# Fitting a minibinder to a bacterial CoA-binding protein

How does a small protein grip a surface that is both oily and charged? This site on a bacterial CoA-binding protein sets isoleucines, a methionine and a phenylalanine beside loops rich in lysine and glutamate. A binder has to cover the nonpolar side chains while offering partners to the polar groups it takes out of water.

Target sequence: MSALEERLLKESKKIAIVGLSKKEEKISNIIANYLDSQGYDIIPVNPNYSEVLNKKCYPSLSDIPRDYEIDLVNIFRPSEEVQPIVKEAITLNIVGIWLQQGIKDEDSWELAAEHNIPMVMDKCIMTYHKALRGF

Starting minibinder, 93 residues: NLYDILLRVAQRENPGFGRLLKRYRDAVRSGASSAEPSSIVYRMMFDDDGDRPSPLTVDEEIKFLTRFIVGNYLEDFPPADQAEARELLAAAQ

A model of the two together, with the target as the first chain:
Amino acid sequence: MSALEERLLKESKKIAIVGLSKKEEKISNIIANYLDSQGYDIIPVNPNYSEVLNKKCYPSLSDIPRDYEIDLVNIFRPSEEVQPIVKEAITLNIVGIWLQQGIKDEDSWELAAEHNIPMVMDKCIMTYHKALRGF
Amino acid sequence: NLYDILLRVAQRENPGFGRLLKRYRDAVRSGASSAEPSSIVYRMMFDDDGDRPSPLTVDEEIKFLTRFIVGNYLEDFPPADQAEARELLAAAQ
Repeated sequence: MSALEERLLKESKKIAIVGLSKKEEKISNIIANYLDSQGYDIIPVNPNYSEVLNKKCYPSLSDIPRDYEIDLVNIFRPSEEVQPIVKEAITLNIVGIWLQQGIKDEDSWELAAEHNIPMVMDKCIMTYHKALRGF
Repeated sequence: NLYDILLRVAQRENPGFGRLLKRYRDAVRSGASSAEPSSIVYRMMFDDDGDRPSPLTVDEEIKFLTRFIVGNYLEDFPPADQAEARELLAAAQ
């Protein structure tokens, strides 16, 4: 595990999960339940739902009340949809952005870097958190 | 067979996930001449993904599934299967 992934997981308390599905078979739902079980405060973001994990689900990152102080933005949307989400995320004073396994966008990485926000791409946040627990 | 190892764990951990993987396995094994099979990765990742062609090959999708399933559930594999599962994970990296 590299220092960046470890730091993001250890420093975060409040994680906004963009594209979080209500459907139990979806990877985003599986991972959100895991992170919730590990003590993270999950803020669901998906325009298709009003509630996920018995918590209010916001249509976008911009709809989250500003006093929530999001630490990490974790994205479960197709790579071609990432850049608009990152443009919203860089306005939130966050410690990082995590693109789930299978999702990457170099232009978004460059944009986040320009704003001093580190980005993890194409890595499973659950796998990395499980590895952290094993050390 | 790689599908069967992955499917056993997937079905036990999440029946809906297992049904998606089984459907994909059956489509691949049928030898369909379709140039654009539905992406299992997109169907497991996203709500609003219809029958969208995958930018990934079958091998690439299987590597994705191997990394996710073995990477997260190795401890849930029967002990007799864990050595093979580790080898599959290493090959999928």

At the start, binder residues F17, M44, M45, F64 and F68, from helices 2, 3 and 4, gather around the target's I27. The loop after helix 3 reaches toward more polar ground. Every structure here, and every gain, loss or tie, is computed rather than measured. Each variant is built on the current lead, the best design so far, and compared with it.

## The polar rim and the residues behind it

What does R43Q+D47N+G71A do? It is predicted to weaken binding, so the starting design stays. Binder D47 hydrogen-bonds to target S21 and Y49, whereas N47 only grazes target K26. Position 43 keeps its backbone hydrogen bond, and position 71 remains marginal. Losing the aspartate's bonds is a plausible cause, though the edits are not tested separately.

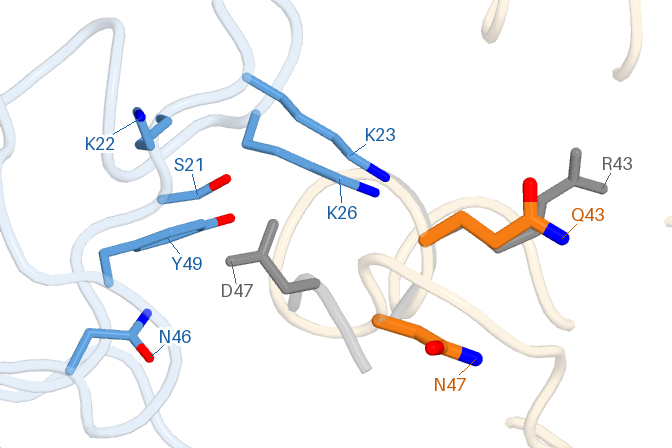
D47N and R43Q near target S21, K23, K26 and Y49, with old side chains in gray, new ones in orange and target residues in blue. The close-ups each come from a single predicted structure, whose polar contacts are dashed; the text goes by what most predictions agree on, which may be fewer bonds.

Does reversing a charge on helix 1 with E13K matter? The variant is predicted to bind better and becomes the current lead. Neither glutamate nor lysine holds a steady contact with the target here, so the contacts do not explain the gain.

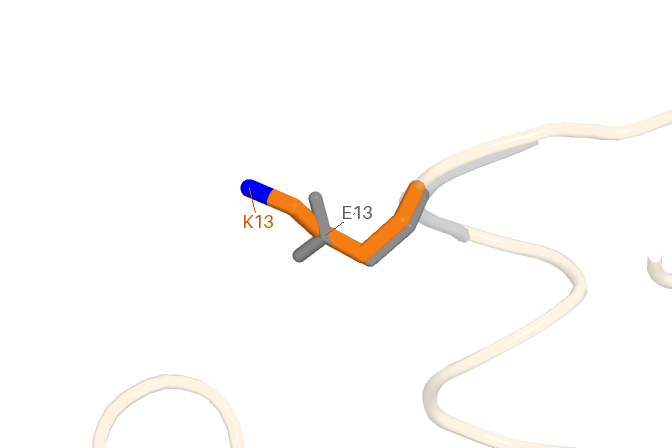
E13K, with no target residue close enough to draw.

How does L20K+R52D+R67P fare? It is strongly disfavored by the calculation and is dropped. The binder loses the salt bridges from R52 to target E80 and from R67 to target D122, while K20 brings positive charge near target K26. Proline may also distort helix 4, where F64 loses contact with target I27.

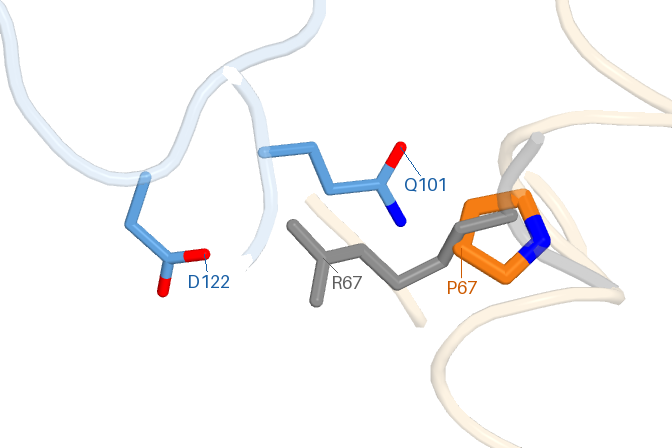
R67P beside target Q101 and D122.

## Around the target's I27

Is there room for M44Y in helix 3? This variant is predicted to bind worse, and methionine stays. Tyrosine keeps both the backbone hydrogen bond and the nonpolar contact with target I27, and also reaches target E25. Extra contact need not help: a bulky ring may fit poorly where the two backbones meet.

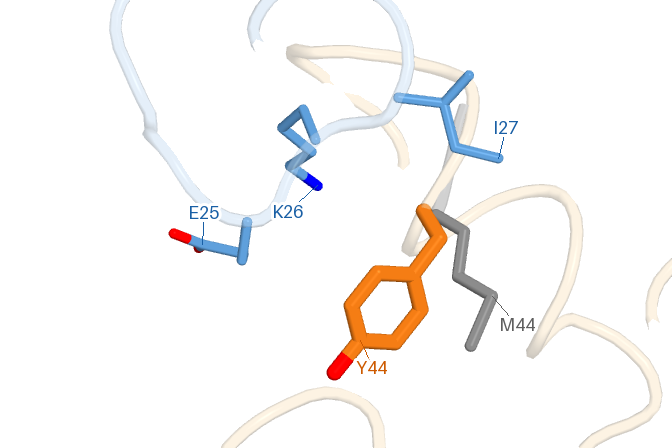
M44Y next to target E25, K26 and I27.

What about the aromatic edits F17Y+M44F+F68Y? They are predicted to weaken binding and are not kept. Binder Y17 loses the phenylalanine's contact with target I27, Y68 no longer reaches target I31, and F44 retains the methionine's contacts. The hydroxyls may suit this oily patch poorly, or the ring at 44 may crowd it.

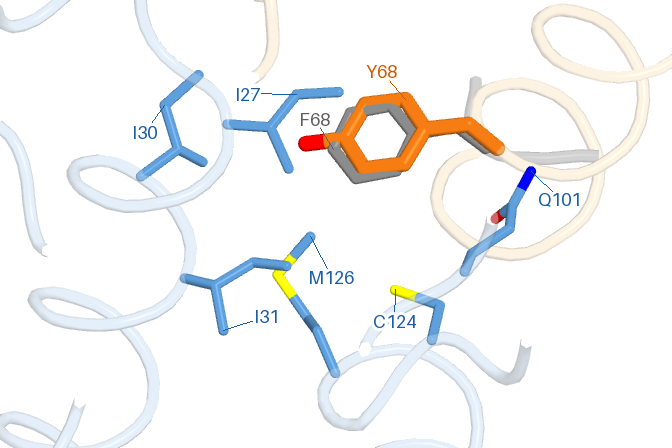
F68Y among target I27, I31, C124 and M126.

What follows from replacing phenylalanines with F46I+F64K+F68V? Predicted binding is far worse, and the current lead stands. Binder F46 lies against target F76, R77, P78 and I103, while F64 and F68 both cover target I27. The variant cannot be placed reliably, so its contacts are unknown. Removing so much nonpolar surface while adding a charge probably undermines the fit.

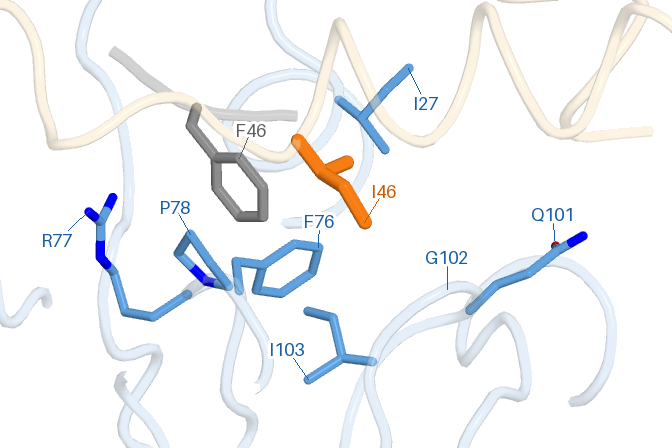
F46I with target F76, R77, P78 and I103.

How does the interface respond to R52M+F68L+N72S? It is predicted to bind far worse, so the edits are discarded. Binder F68 spans target I27, I31, C124 and M126, but leucine reaches only I27. Serine at 72 still hydrogen-bonds to target T127 and K130, yet lacks the asparagine's close fit against M126 and T127. The salt bridge to target E80 also goes. Thinner coverage by helix 4 is a likely contributor.

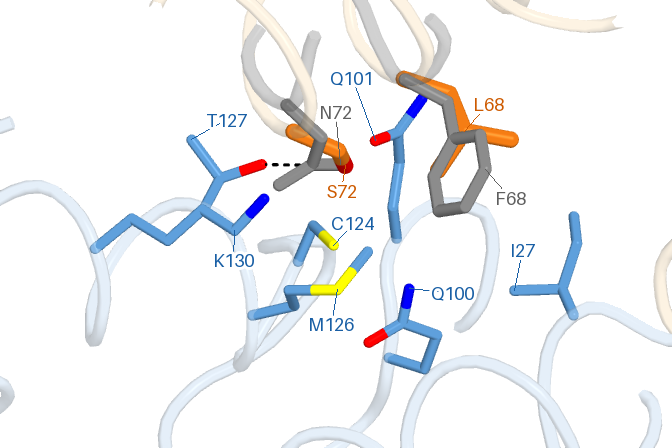
N72S and F68L facing target I27, C124, M126, T127 and K130.

## The acidic loop and the outer helices

What happens when D49Y puts a ring in the binder's loop? Predicted binding is about the same, and aspartate stays. Its salt bridge to target K26 gives way to tyrosine contact with target P78 and a hydrogen bond to target E80, which loses its bridge to binder R52. The gains and losses appear to cancel.

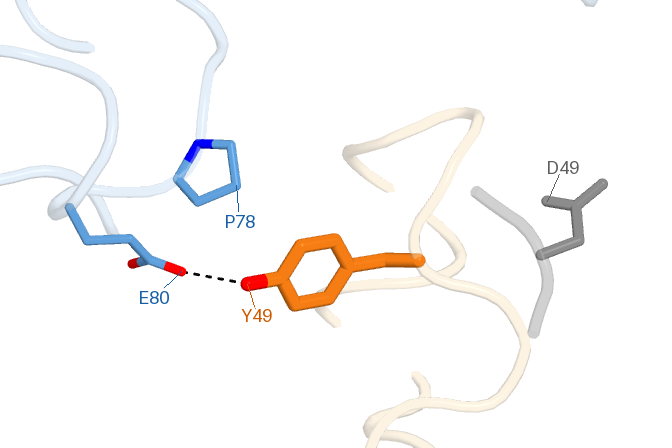
D49Y near target P78 and E80, with the old binder laid onto the new pose.

And F17R+D49N+F68H? The calculation strongly disfavors this variant, leaving the current lead in place. Binder R17 lies against target E25 and I30 instead of I27, N49 lacks the salt bridge to target K26, and H68 retains only target I27. Histidine's reduced reach resembles that of leucine, suggesting that position 68 benefits from a large nonpolar ring.

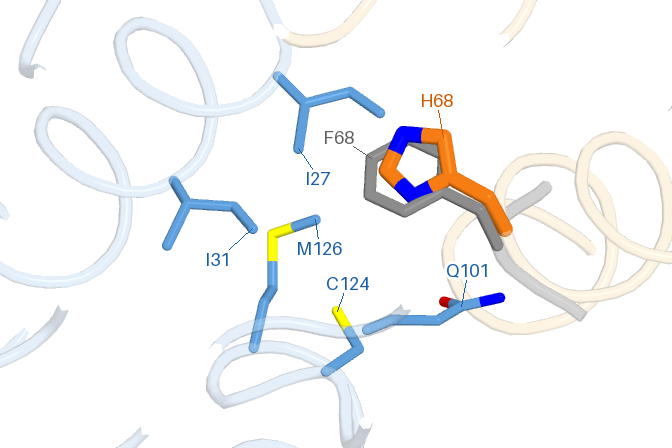
F68H with target I27, I31, C124 and M126.

Does L2R, near the start of helix 1, make a difference? It leaves predicted binding essentially unchanged and is not adopted. Neither side chain has a lasting contact with the target. Despite the E13K result, added positive charge is evidently no general recipe.

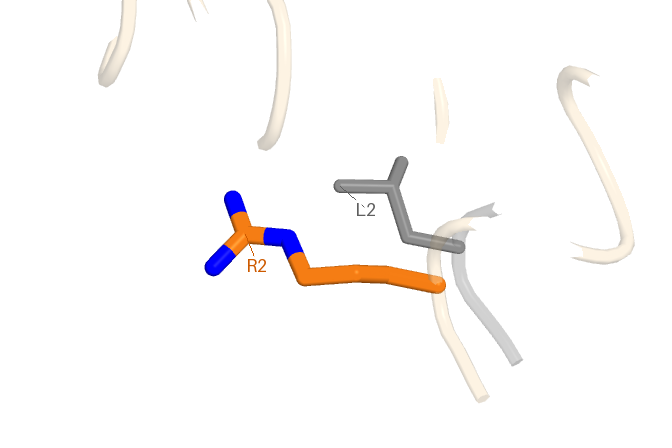
L2R, with no target residue near enough to show.

What is the effect of Y24F+Y42H+E87A? The calculation rates it level with the current lead, which stays. Binder positions 24 and 87 make no steady target contact before or after. Histidine at 42 only brushes target P78, where tyrosine rests against it, and binder R67 loses its close contact with target Q101. Both contacts seem dispensable here.

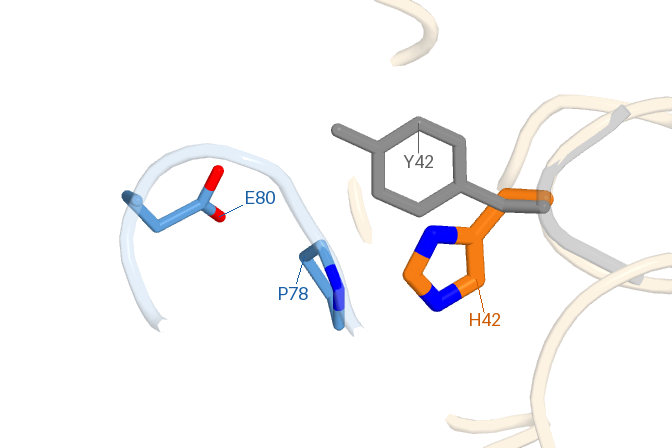
Y42H beside target P78 and E80.

## The start of helix 2 and the flank of helix 4

Where does N14K+F17N+Y73E take the design? It is predicted to bind far worse and is set aside. In the current lead, N14 hydrogen-bonds to the backbone of target E24, F17 meets target I27, and Y73 skims the site's edge. No dependable arrangement emerges for the variant, so blaming the lost hydrogen bond or rings remains a guess.

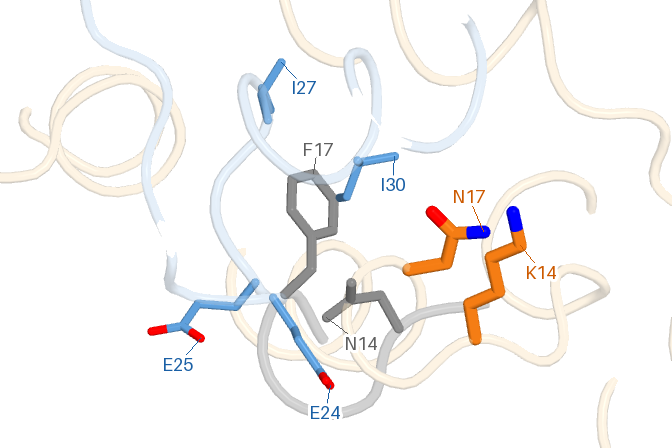
N14K and F17N with target E24, E25, I27 and I30.

How does helix 2 take G16P? Predicted binding hardly moves, and glycine is retained. Proline settles against target E25, which glycine only grazes, while binder F17 loses contact with target I27. Proline is often tolerated in the first turn of a helix, which may explain the even result.

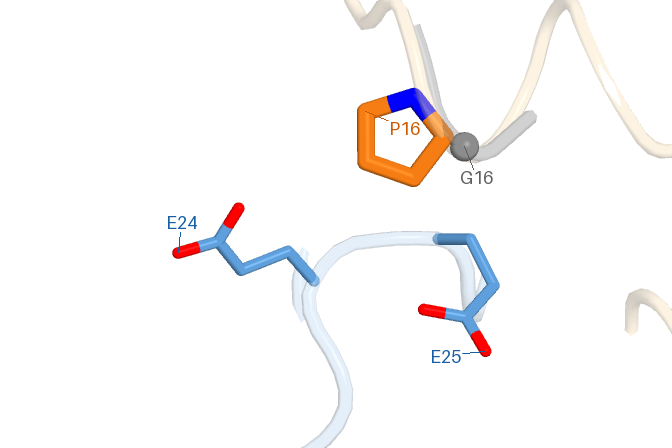
G16P next to target E24 and E25.

Does exchanging a hydroxyl for a methyl with T66V register? The variant is predicted to bind about as well and is not carried forward. Although position 66 shares helix 4 with F64 and F68, neither threonine nor valine steadily engages the target.

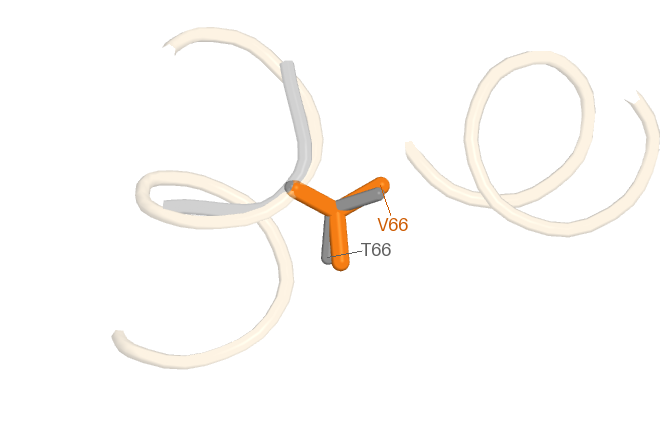
T66V, with no target residue within drawing distance.

What comes of N14Y+F17P+Y73R? It is predicted to weaken binding greatly, so the current lead holds. Binder Y14 loses the hydrogen bond to target E24, P17 meets target E25 and I30 instead of I27, and R73 stays peripheral. On helix 4, R67 and F68 also lose close contact with target Q101 and M126, respectively. These edited positions have now fared badly together twice, but their shares cannot be separated.

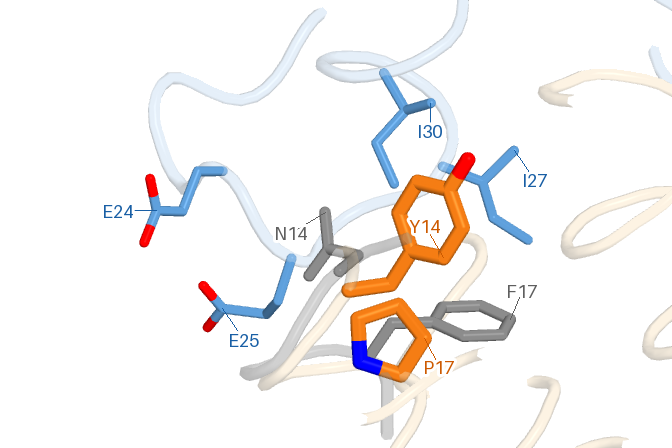
F17P and N14Y near target E24, E25, I27 and I30.

## Where helix 3 meets its loop

What does F46Q do on its own? Predicted binding stays about level, and phenylalanine remains. Glutamine gives up nonpolar contact with target F76 and I103, but stays against R77 and P78 and hydrogen-bonds to R77 and the F76 backbone. Binder D47 also gains hydrogen bonds to target K23 and N48. Polar bonds can apparently make up for the ring here.

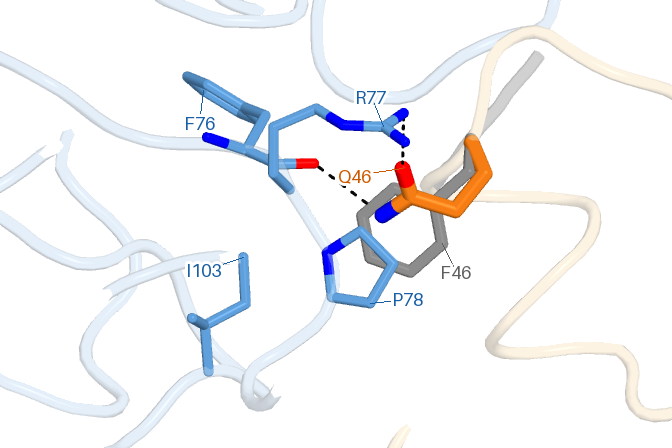
F46Q among target F76, R77, P78 and I103.

How does reshaping helix 3 with Y42H+M44A+M45L turn out? It is predicted to strengthen binding and becomes the current lead. Binder A44 keeps the backbone hydrogen bond and nonpolar contact with target I27. L45 holds target I27 but releases Q100 and I103, and H42 only skims target P78. Elsewhere, binder F17 leaves target I27, N14 gains target I30, and D47 gains a salt bridge and a backbone hydrogen bond to target K23. Smaller side chains may let the binder settle more comfortably, though no single edit can claim the gain.

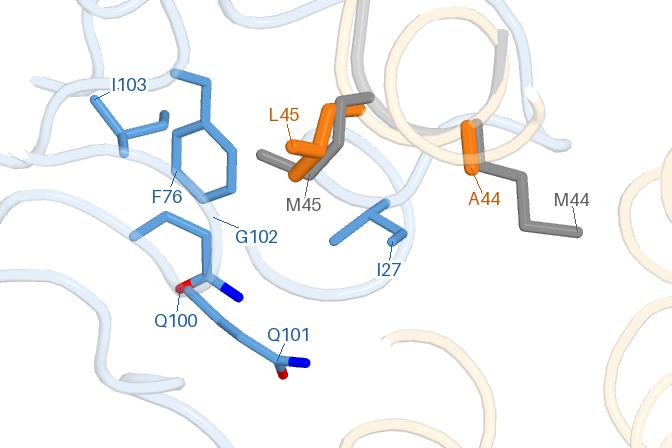
M45L and M44A with target I27, Q100 and I103.

What if A44E places a charge at this spot? The edit is disfavored by the calculation, and alanine stays. Glutamate preserves the backbone hydrogen bond to target I27 but loses the nonpolar contact. Binder F17 shifts from target I30 back to I27, and N14 loses its hold on target E24 and I30. Like tyrosine, glutamate may be too large or too polar for this close approach.

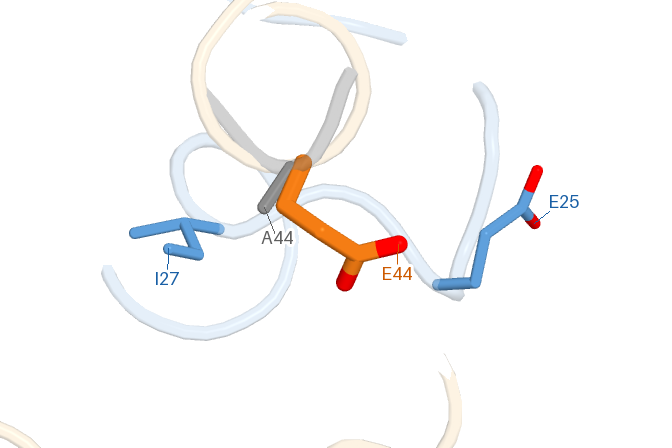
A44E beside target E25 and I27.

## The interface as a whole

The best design carries E13K+Y42H+M44A+M45L and is predicted to bind far better than the start, with a confidently modelled interface.

Final sequence: NLYDILLRVAQRKNPGFGRLLKRYRDAVRSGASSAEPSSIVHRALFDDDGDRPSPLTVDEEIKFLTRFIVGNYLEDFPPADQAEARELLAAAQ

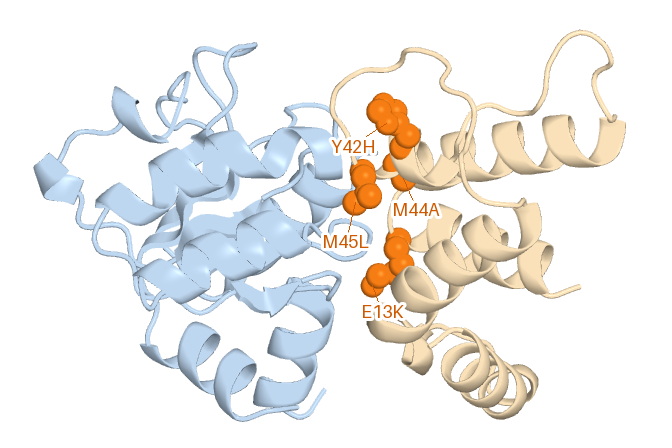
The whole final complex, with the target in pale blue, the binder in pale orange and side chains that differ from the start as orange spheres.

The predictions favor a nonpolar collar around target I27, formed by binder A44, L45, F64 and F68, with F17 on nearby target I30. Position 44 hydrogen-bonds through its backbone and appears best small and nonpolar, since tyrosine and glutamate are each disfavored there. Phenylalanine is the safest choice at binder positions 17, 64 and 68. Every variant replacing one is predicted to bind worse, although each also carries other edits.

Around that collar, the predictions favor polar side chains with partners: binder N14 with the target E24 backbone, D47 with target S21, K23 and Y49, R67 with target D122, and N72 with target T127. Binder position 46 accepts phenylalanine or glutamine, positions 42 and 49 allow some variety, and lysine is favored at 13 for reasons the contacts do not reveal. The calculations argue against crowding position 44, shrinking the central rings or making them polar, and removing several rim interactions at once.